# Mutating a nanobody against archaeal translation initiation factor 1A

The target is translation initiation factor 1A 3, an archaeal protein that helps start protein synthesis. The binding site lies mostly on its β-strands, where hydrophobic side chains sit among basic and small polar ones, and it extends into the neighbouring loops.

Target sequence: MIRKRQSGSNKSVSSGNNQEVTRVRTPRKDRNEVLATVASLLGSKRVTLQCMDGVVRMGRIPGSKNKKMWVREGDVVIANPWEIQDSKADVIWKYTKPQVDWLERKGYLN

Starting nanobody sequence: EVQLVESGGGVVQPGGSLRLSCAASGFTGRVAIMYWYRQAAGIERELIAAILLNGDTDYVDSVKGRFTISRDNSENTMYLQMNSLRAEDTGLYYCARLYAVRGRGGFRVLEDSWGQGTLVTVSS

Predicted starting complex, target first:
Amino acid sequence: MIRKRQSGSNKSVSSGNNQEVTRVRTPRKDRNEVLATVASLLGSKRVTLQCMDGVVRMGRIPGSKNKKMWVREGDVVIANPWEIQDSKADVIWKYTKPQVDWLERKGYLN
Amino acid sequence: EVQLVESGGGVVQPGGSLRLSCAASGFTGRVAIMYWYRQAAGIERELIAAILLNGDTDYVDSVKGRFTISRDNSENTMYLQMNSLRAEDTGLYYCARLYAVRGRGGFRVLEDSWGQGTLVTVSS
Repeated sequence: MIRKRQSGSNKSVSSGNNQEVTRVRTPRKDRNEVLATVASLLGSKRVTLQCMDGVVRMGRIPGSKNKKMWVREGDVVIANPWEIQDSKADVIWKYTKPQVDWLERKGYLN
Repeated sequence: EVQLVESGGGVVQPGGSLRLSCAASGFTGRVAIMYWYRQAAGIERELIAAILLNGDTDYVDSVKGRFTISRDNSENTMYLQMNSLRAEDTGLYYCARLYAVRGRGGFRVLEDSWGQGTLVTVSS
């Protein structure tokens, strides 16, 4: 009855993916994706994005019933500007803090 | 100091129309977004409409097709045309503006202080 000693031992485990950040999604230029920082929360799933291409855009947070993306001021995201109304964009990815640190180290946020 | 002054509110019957105005005194830098919020009693303010620098607009579903945001060429005055008003549109209406200001390391976004708002009452 010593399940807790499974080697799932676990608890080295919390470690296995203990924030080792080896594959961080980067914006794809062929898909018109840009990095952005969330500058303001406007409510109603809208945000202001300070995009790395120098453009301020209104972003829309995806509105899935079961999956909500929670964003806060200062979060780093991937935005996908709309084709016709380039002043608007969809927020398609939100980075975790370790991932943002990775982006900084690799020069993506400079 | 920039002041935002909302006006045009009043009492109207369901199905009626009102046109709100938002005037800004004093200049501020490059305005990126102008928008309207409303606040019903006991509820937090909610965004209802926005207009961006290039003229693109955005509306929440509850007002889409009934409300139209616009601004004059000076960008010092913004309007909200409200048609087909409903009782649930009752509330205090505020305008707001965001600026994009160039600083070190890129643009910064700043926002004006809230005005006093203009009251819209839709009642039979």

Residues are numbered sequentially along each chain, without an antibody numbering scheme. All structures and binding outcomes described here are computed predictions, not experimental measurements.

In the starting model, the nanobody's CDR2 loop faces target R46, R60 and K88 and the target loop from Q85 to S87. CDR1 and the framework rest against target L42 and M58, while CDR3 reaches target A39, T48 and G54. Each design makes one mutation in the parent, meaning the best nanobody so far, and is compared with it.

1. R30D reverses the charge of a CDR1 residue that has no lasting contact with the target. Predicted affinity is essentially unchanged, and the parent is kept. The aspartate finds no steady partner either, which probably explains why charge matters little here.

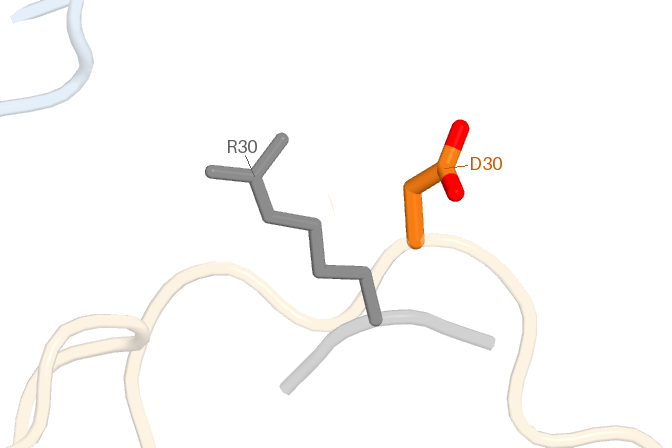
R30D is shown with the old side chain gray and the new one orange; target residues, blue in the close-ups, are too distant to be drawn here. Throughout, dashed lines are the polar contacts of just the one model drawn; the text goes by what most predictions agree on, which may be fewer bonds.

2. D58M replaces a CDR2 aspartate that forms salt bridges with target R46, R60 and K88 and lies against target M58. The modelled interaction gets much weaker, and the mutation is dropped. The mutant cannot be placed reliably on the target. Methionine is uncharged, so the likely cause is that the basic cluster loses its countercharge.

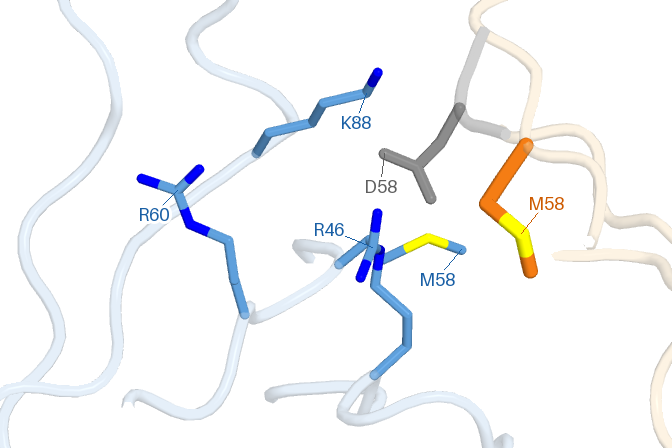
D58M is shown with target R46, M58, R60 and K88.

3. I33T alters a CDR1 isoleucine that rests on target M58. This design is far inferior by the score and is set aside. No dependable binding mode emerges. Threonine keeps the branched shape but is smaller and more polar, which may make it a poor neighbour for methionine.

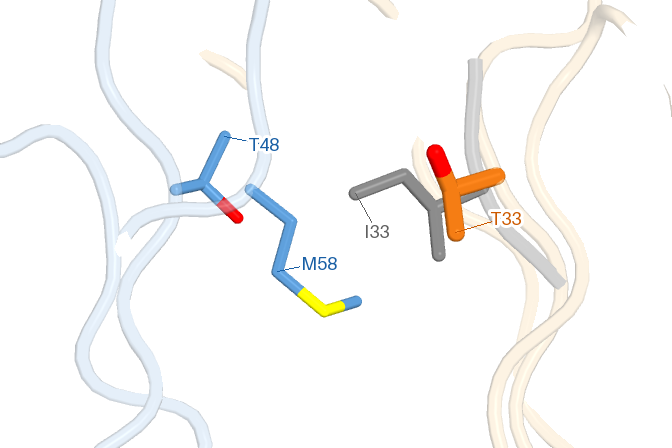
I33T is overlaid on the parent's pose, beside target T48 and M58.

4. D56S shortens a CDR2 residue that touches target Q85 and hydrogen-bonds to target S87. Predicted affinity decreases sharply, so D56 stays. The nanobody's placement becomes uncertain. Serine can form hydrogen bonds too, but its hydroxyl may lack the reach and geometry of the carboxylate.

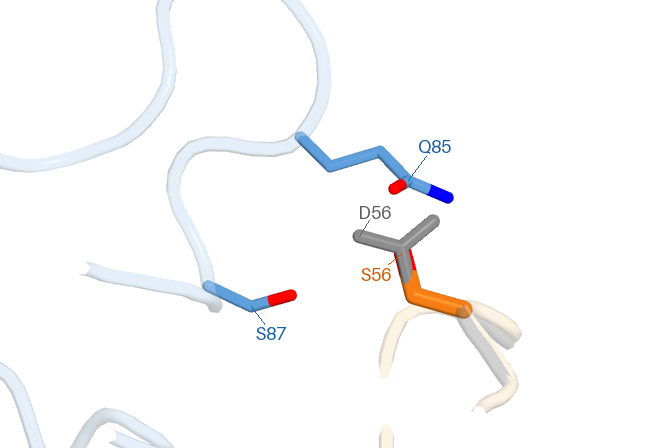
D56S is overlaid on the parent's pose, beside target Q85 and S87.

5. R108V changes a CDR3 arginine that only grazes target Q50. The mutation is predicted to be harmless but brings no gain, and it is not retained. Valine makes no persistent contact, and nanobody V109 loses its contact with target A39. Both lost contacts appear to contribute little in this parent.

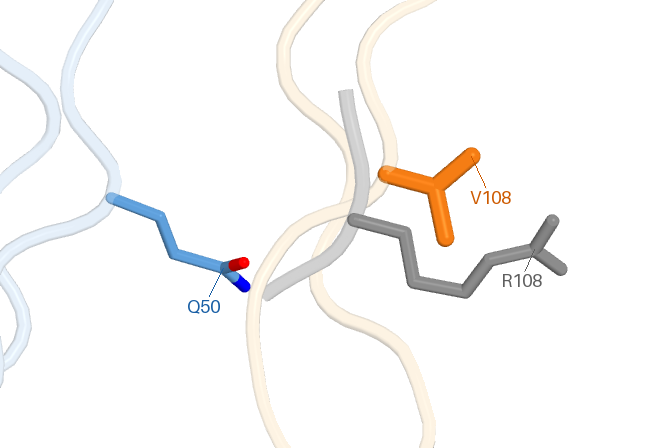
R108V is shown with target Q50.

6. T57Y places an aromatic ring at a CDR2 position whose backbone hydrogen-bonds to target K88. It is predicted to be very harmful and is discarded. The model settles on no convincing complex. A backbone bond needs no particular side chain, so that contact alone does not explain the loss; the bulky ring may disturb the segment carrying nanobody D56 and D58.

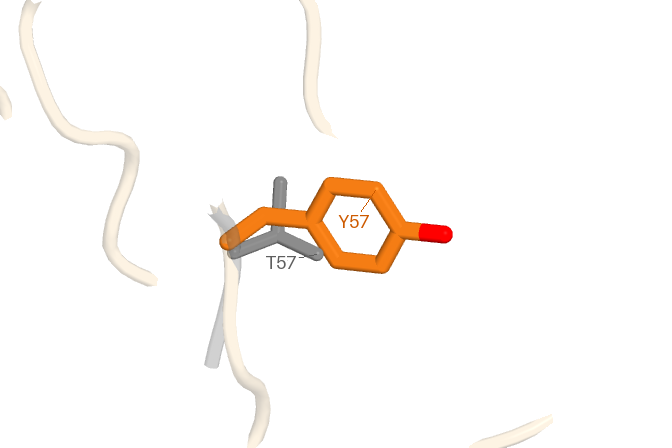
T57Y is overlaid on the parent's pose, with no target residue near enough to draw.

7. A32L enlarges a CDR1 alanine that makes no consistent contact with the target. The modelled interaction is about as strong as before, and the parent stands. Leucine reaches target V56, while nanobody F107 loses its contact with target G54. The gain and the loss may offset each other.

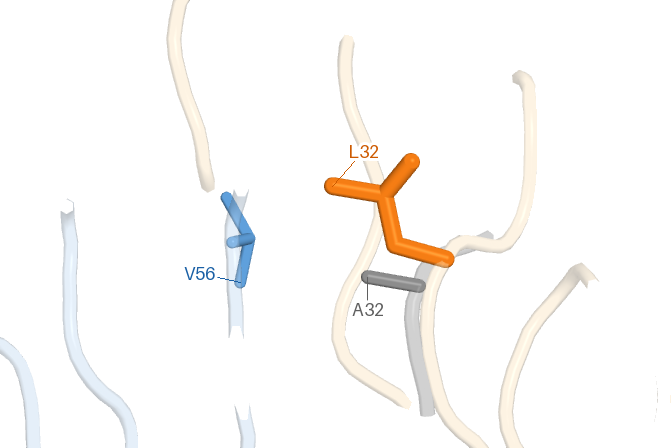
A32L is shown with target V56.

8. L98N puts a polar amide in place of a CDR3 leucine that sits against target T48. Predicted affinity increases, and this design becomes the parent. Asparagine only brushes target S40, and nanobody I33 loses its contact with target M58, so the contacts do not readily explain the gain. One possibility is that an amide suits the hydroxyl groups of target S40 and T48 better than a hydrocarbon does.

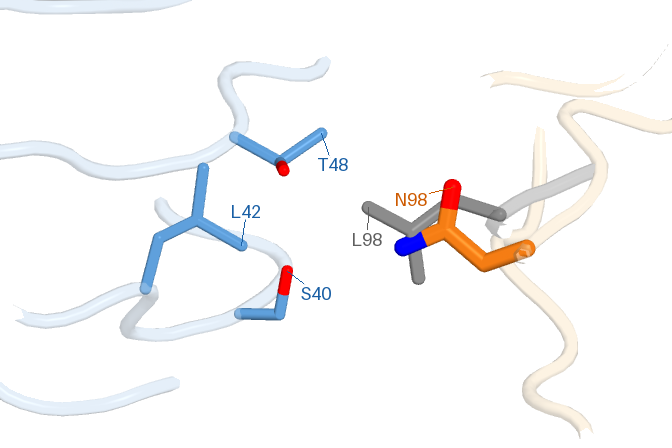
L98N is shown with target S40, L42 and T48.

9. L52T changes a CDR2 leucine that, in this parent, touches target M58 and S87. The modelled interaction gets stronger, and L52T is carried forward with L98N. Threonine stays against target S87 and adds a hydrogen bond to it. Nanobody A32 now meets target V56, and nanobody I33 regains target M58. The new bond and closer CDR1 packing plausibly outweigh a drawback: nanobody D56 now lies near the similarly charged target D86.

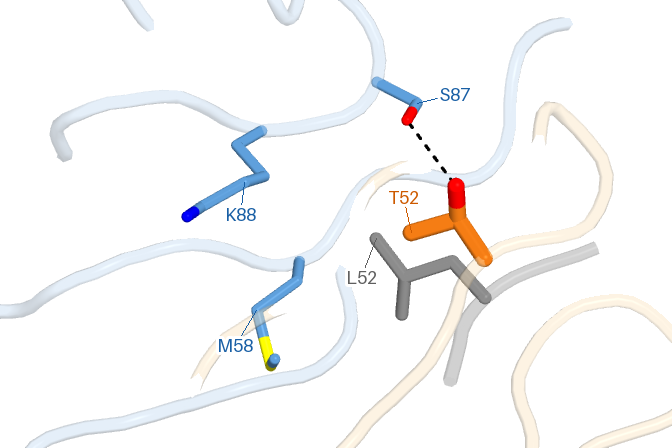
L52T is shown with target M58, S87 and K88.

10. D58P substitutes proline for the nanobody aspartate that still pairs with target R46, R60 and K88. The design is far inferior by the score, and the aspartate is kept. No trustworthy pose is found. Like methionine, proline removes the negative charge, which is the probable common cause, and its ring may also strain the backbone.

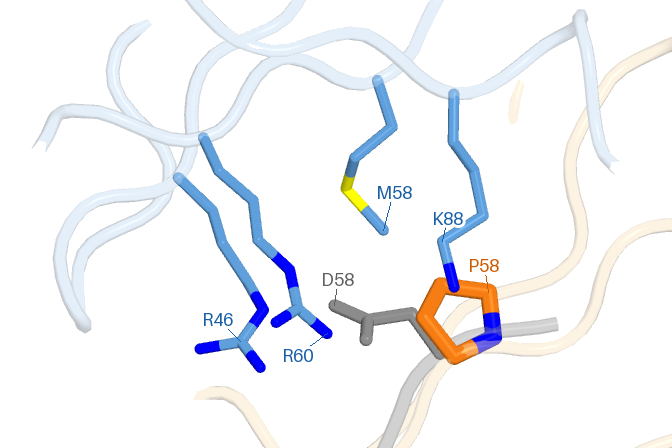
D58P is overlaid on the parent's pose, among target R46, M58, R60 and K88.

11. V109I adds a carbon to a CDR3 valine that contacts target A39. Predicted affinity holds level, so the parent remains. Isoleucine keeps that contact and also reaches target Q50 and V56. Touching more of the target does not necessarily improve a design.

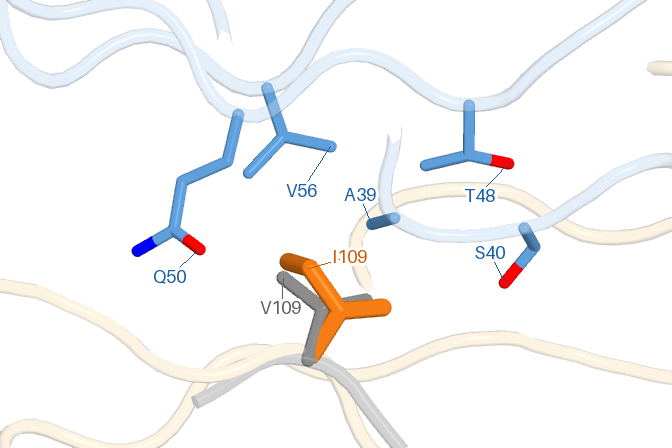
V109I is shown with target A39, S40, T48, Q50 and V56.

12. T57Q lengthens the CDR2 residue that meets target K88 through its backbone. The mutation is predicted to be neutral and is not carried forward. Glutamine preserves the backbone hydrogen bond. Together with design 6, this suggests that the position accepts a flexible polar side chain more readily than a large ring, although the two designs have different parents.

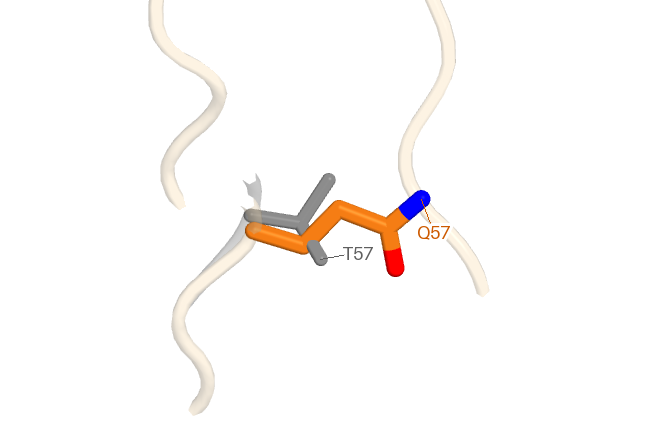
T57Q is shown with no target residue close enough to draw.

13. F107S removes a CDR3 aromatic ring that now lies against target Q50. By the score the design is on a par with the parent, which is retained. Serine makes only glancing contact with target Q50, so the ring's packing seems to add little here.

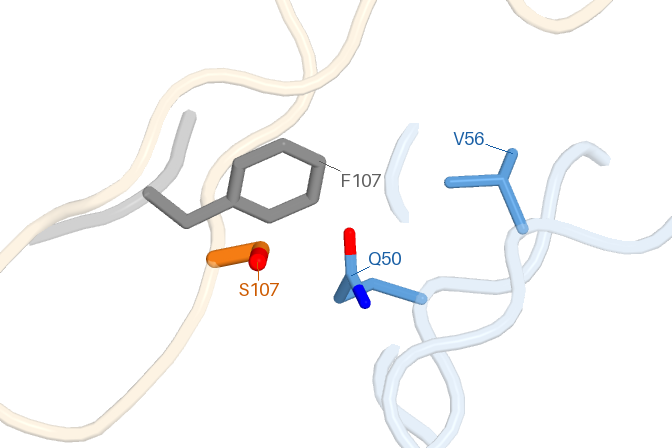
F107S is shown with target Q50 and V56.

14. N54E introduces a negative charge at a CDR2 position in faint contact with target D86 and S87. Predicted affinity decreases steeply, and N54 stays. The mutant has no well-defined position on the target. Repulsion is a reasonable explanation, since glutamate would add another carboxylate where target D86 and nanobody D56 are already close.

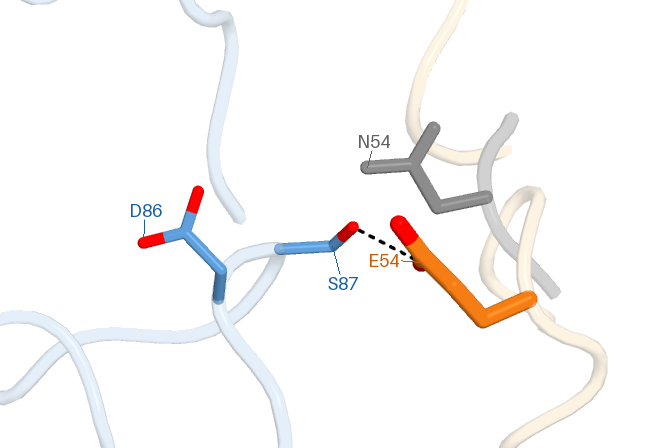
N54E is shown with target D86 and S87.

15. I33D puts an acid in place of the CDR1 isoleucine, which now rests on both target V56 and M58. The modelled interaction gets far weaker, and the mutation is rejected. The complex cannot be modelled with confidence. Burying a charge against hydrophobic side chains is costly, and the similar result with threonine suggests that this position needs nonpolar bulk.

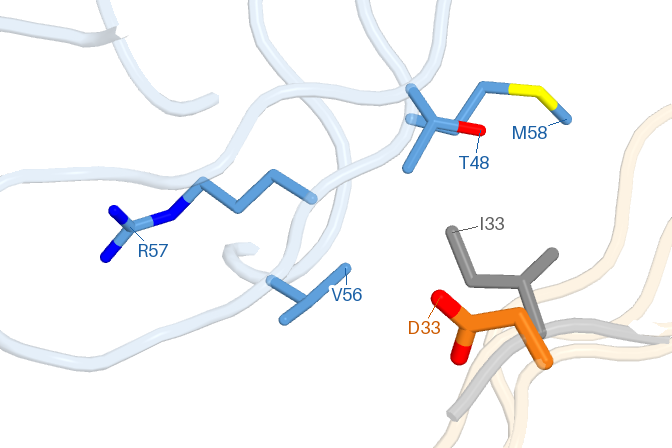
I33D is overlaid on the parent's pose, beside target T48, V56, R57 and M58.

16. A32L is now made in the parent carrying L98N and L52T, where the alanine already touches target V56. It is predicted to be helpful, and the design becomes the new parent. Leucine also lies against target V56, while hydrogen bonds appear between nanobody N54 and target S87 and between the nanobody F107 backbone and target Q50. The same mutation is neutral in design 7, so the intervening changes may seat CDR1 where a larger side chain is useful. A mutation's value can depend on its background.

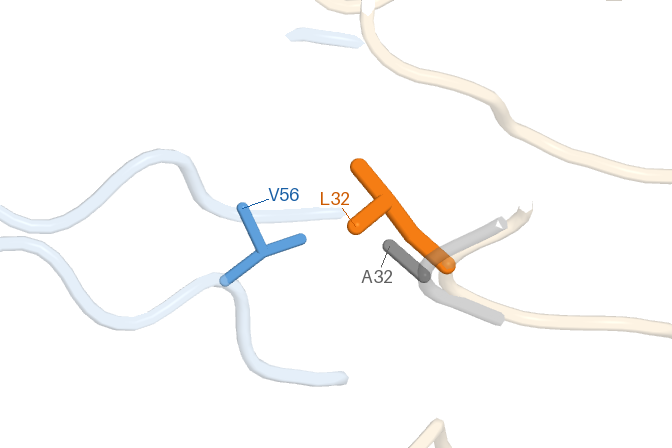
A32L is shown next to target V56.

17. D58W places tryptophan at the CDR2 position that bridges target R46, R60 and K88. The design is greatly inferior by the score and is dropped. The nanobody adopts a different pose, with tryptophan against target L42 and R46 and the position's salt bridges gone. As with methionine and proline, nonpolar surface apparently cannot replace the charge.

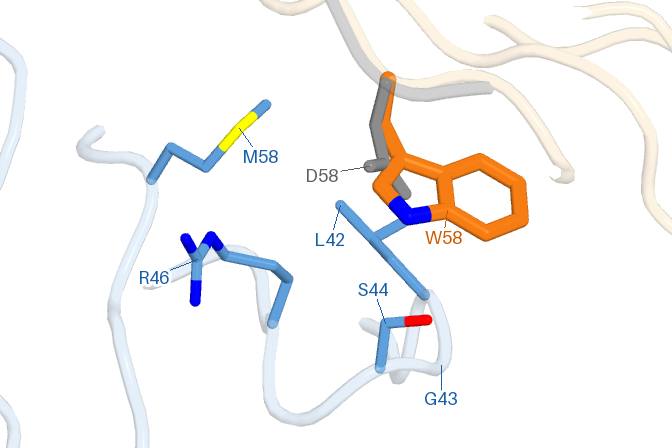
D58W is shown with the parent overlaid on the new pose, among target L42, G43, S44, R46 and M58.

18. D56T replaces the CDR2 aspartate that now touches target Q85 and K88 and hydrogen-bonds to both the side chain and backbone of target S87. The mutation is predicted to be strongly harmful, and the parent is kept. No reliable arrangement of the two proteins results. Threonine fares as serine does, suggesting that the carboxylate's hydrogen bonds are worth more than relief from any repulsion by target D86.

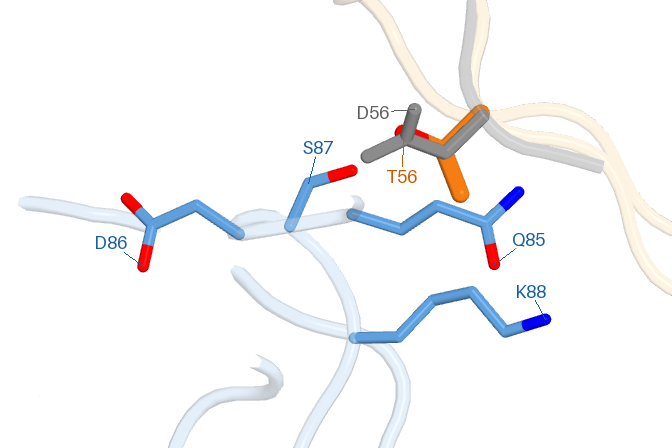
D56T is overlaid on the parent's pose, beside target Q85, D86, S87 and K88.

The best nanobody overall is design 16, which carries A32L, L52T and L98N. It is far superior to the starting nanobody by the score, although its interface is predicted with only moderate confidence. In this model, nanobody N98 hydrogen-bonds to target S40 and T48, supporting the polar match proposed for design 8.

Final nanobody sequence: EVQLVESGGGVVQPGGSLRLSCAASGFTGRVLIMYWYRQAAGIERELIAAITLNGDTDYVDSVKGRFTISRDNSENTMYLQMNSLRAEDTGLYYCARNYAVRGRGGFRVLEDSWGQGTLVTVSS

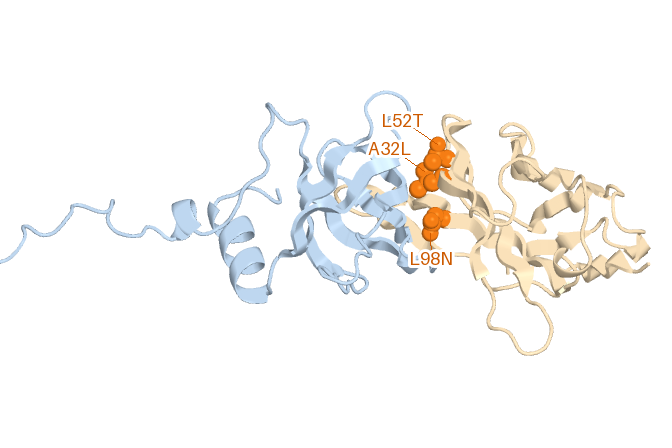
The whole final complex is shown with the target pale blue, the nanobody pale orange and the side chains that differ from the start as orange spheres.

Against this target, the predictions favor a binder anchored by CDR2. Nanobody D58 supplies a negative charge to target R46, R60 and K88, and nanobody D56 hydrogen-bonds to the target loop at S87. Small, neutral polar side chains at nanobody positions 52 and 54 bond to the same serine, while position 57 contributes its backbone and accepts threonine or glutamine.

Elsewhere, the predictions favor hydrophobic side chains at nanobody positions 32 and 33 over target V56 and M58, with L32 helping once T52 and N98 are present. At nanobody position 98 they prefer an amide to leucine beside target S40 and T48. Nanobody Y35 and Y37 rest against target L42, though no mutation tests their importance. The substitutions tried at nanobody positions 30, 107, 108 and 109 make little difference.

The changes to avoid in the binder, according to the predictions, are removing either aspartate at 56 or 58, making position 33 polar, placing a large ring at 57, and adding an acid at 54 next to target D86.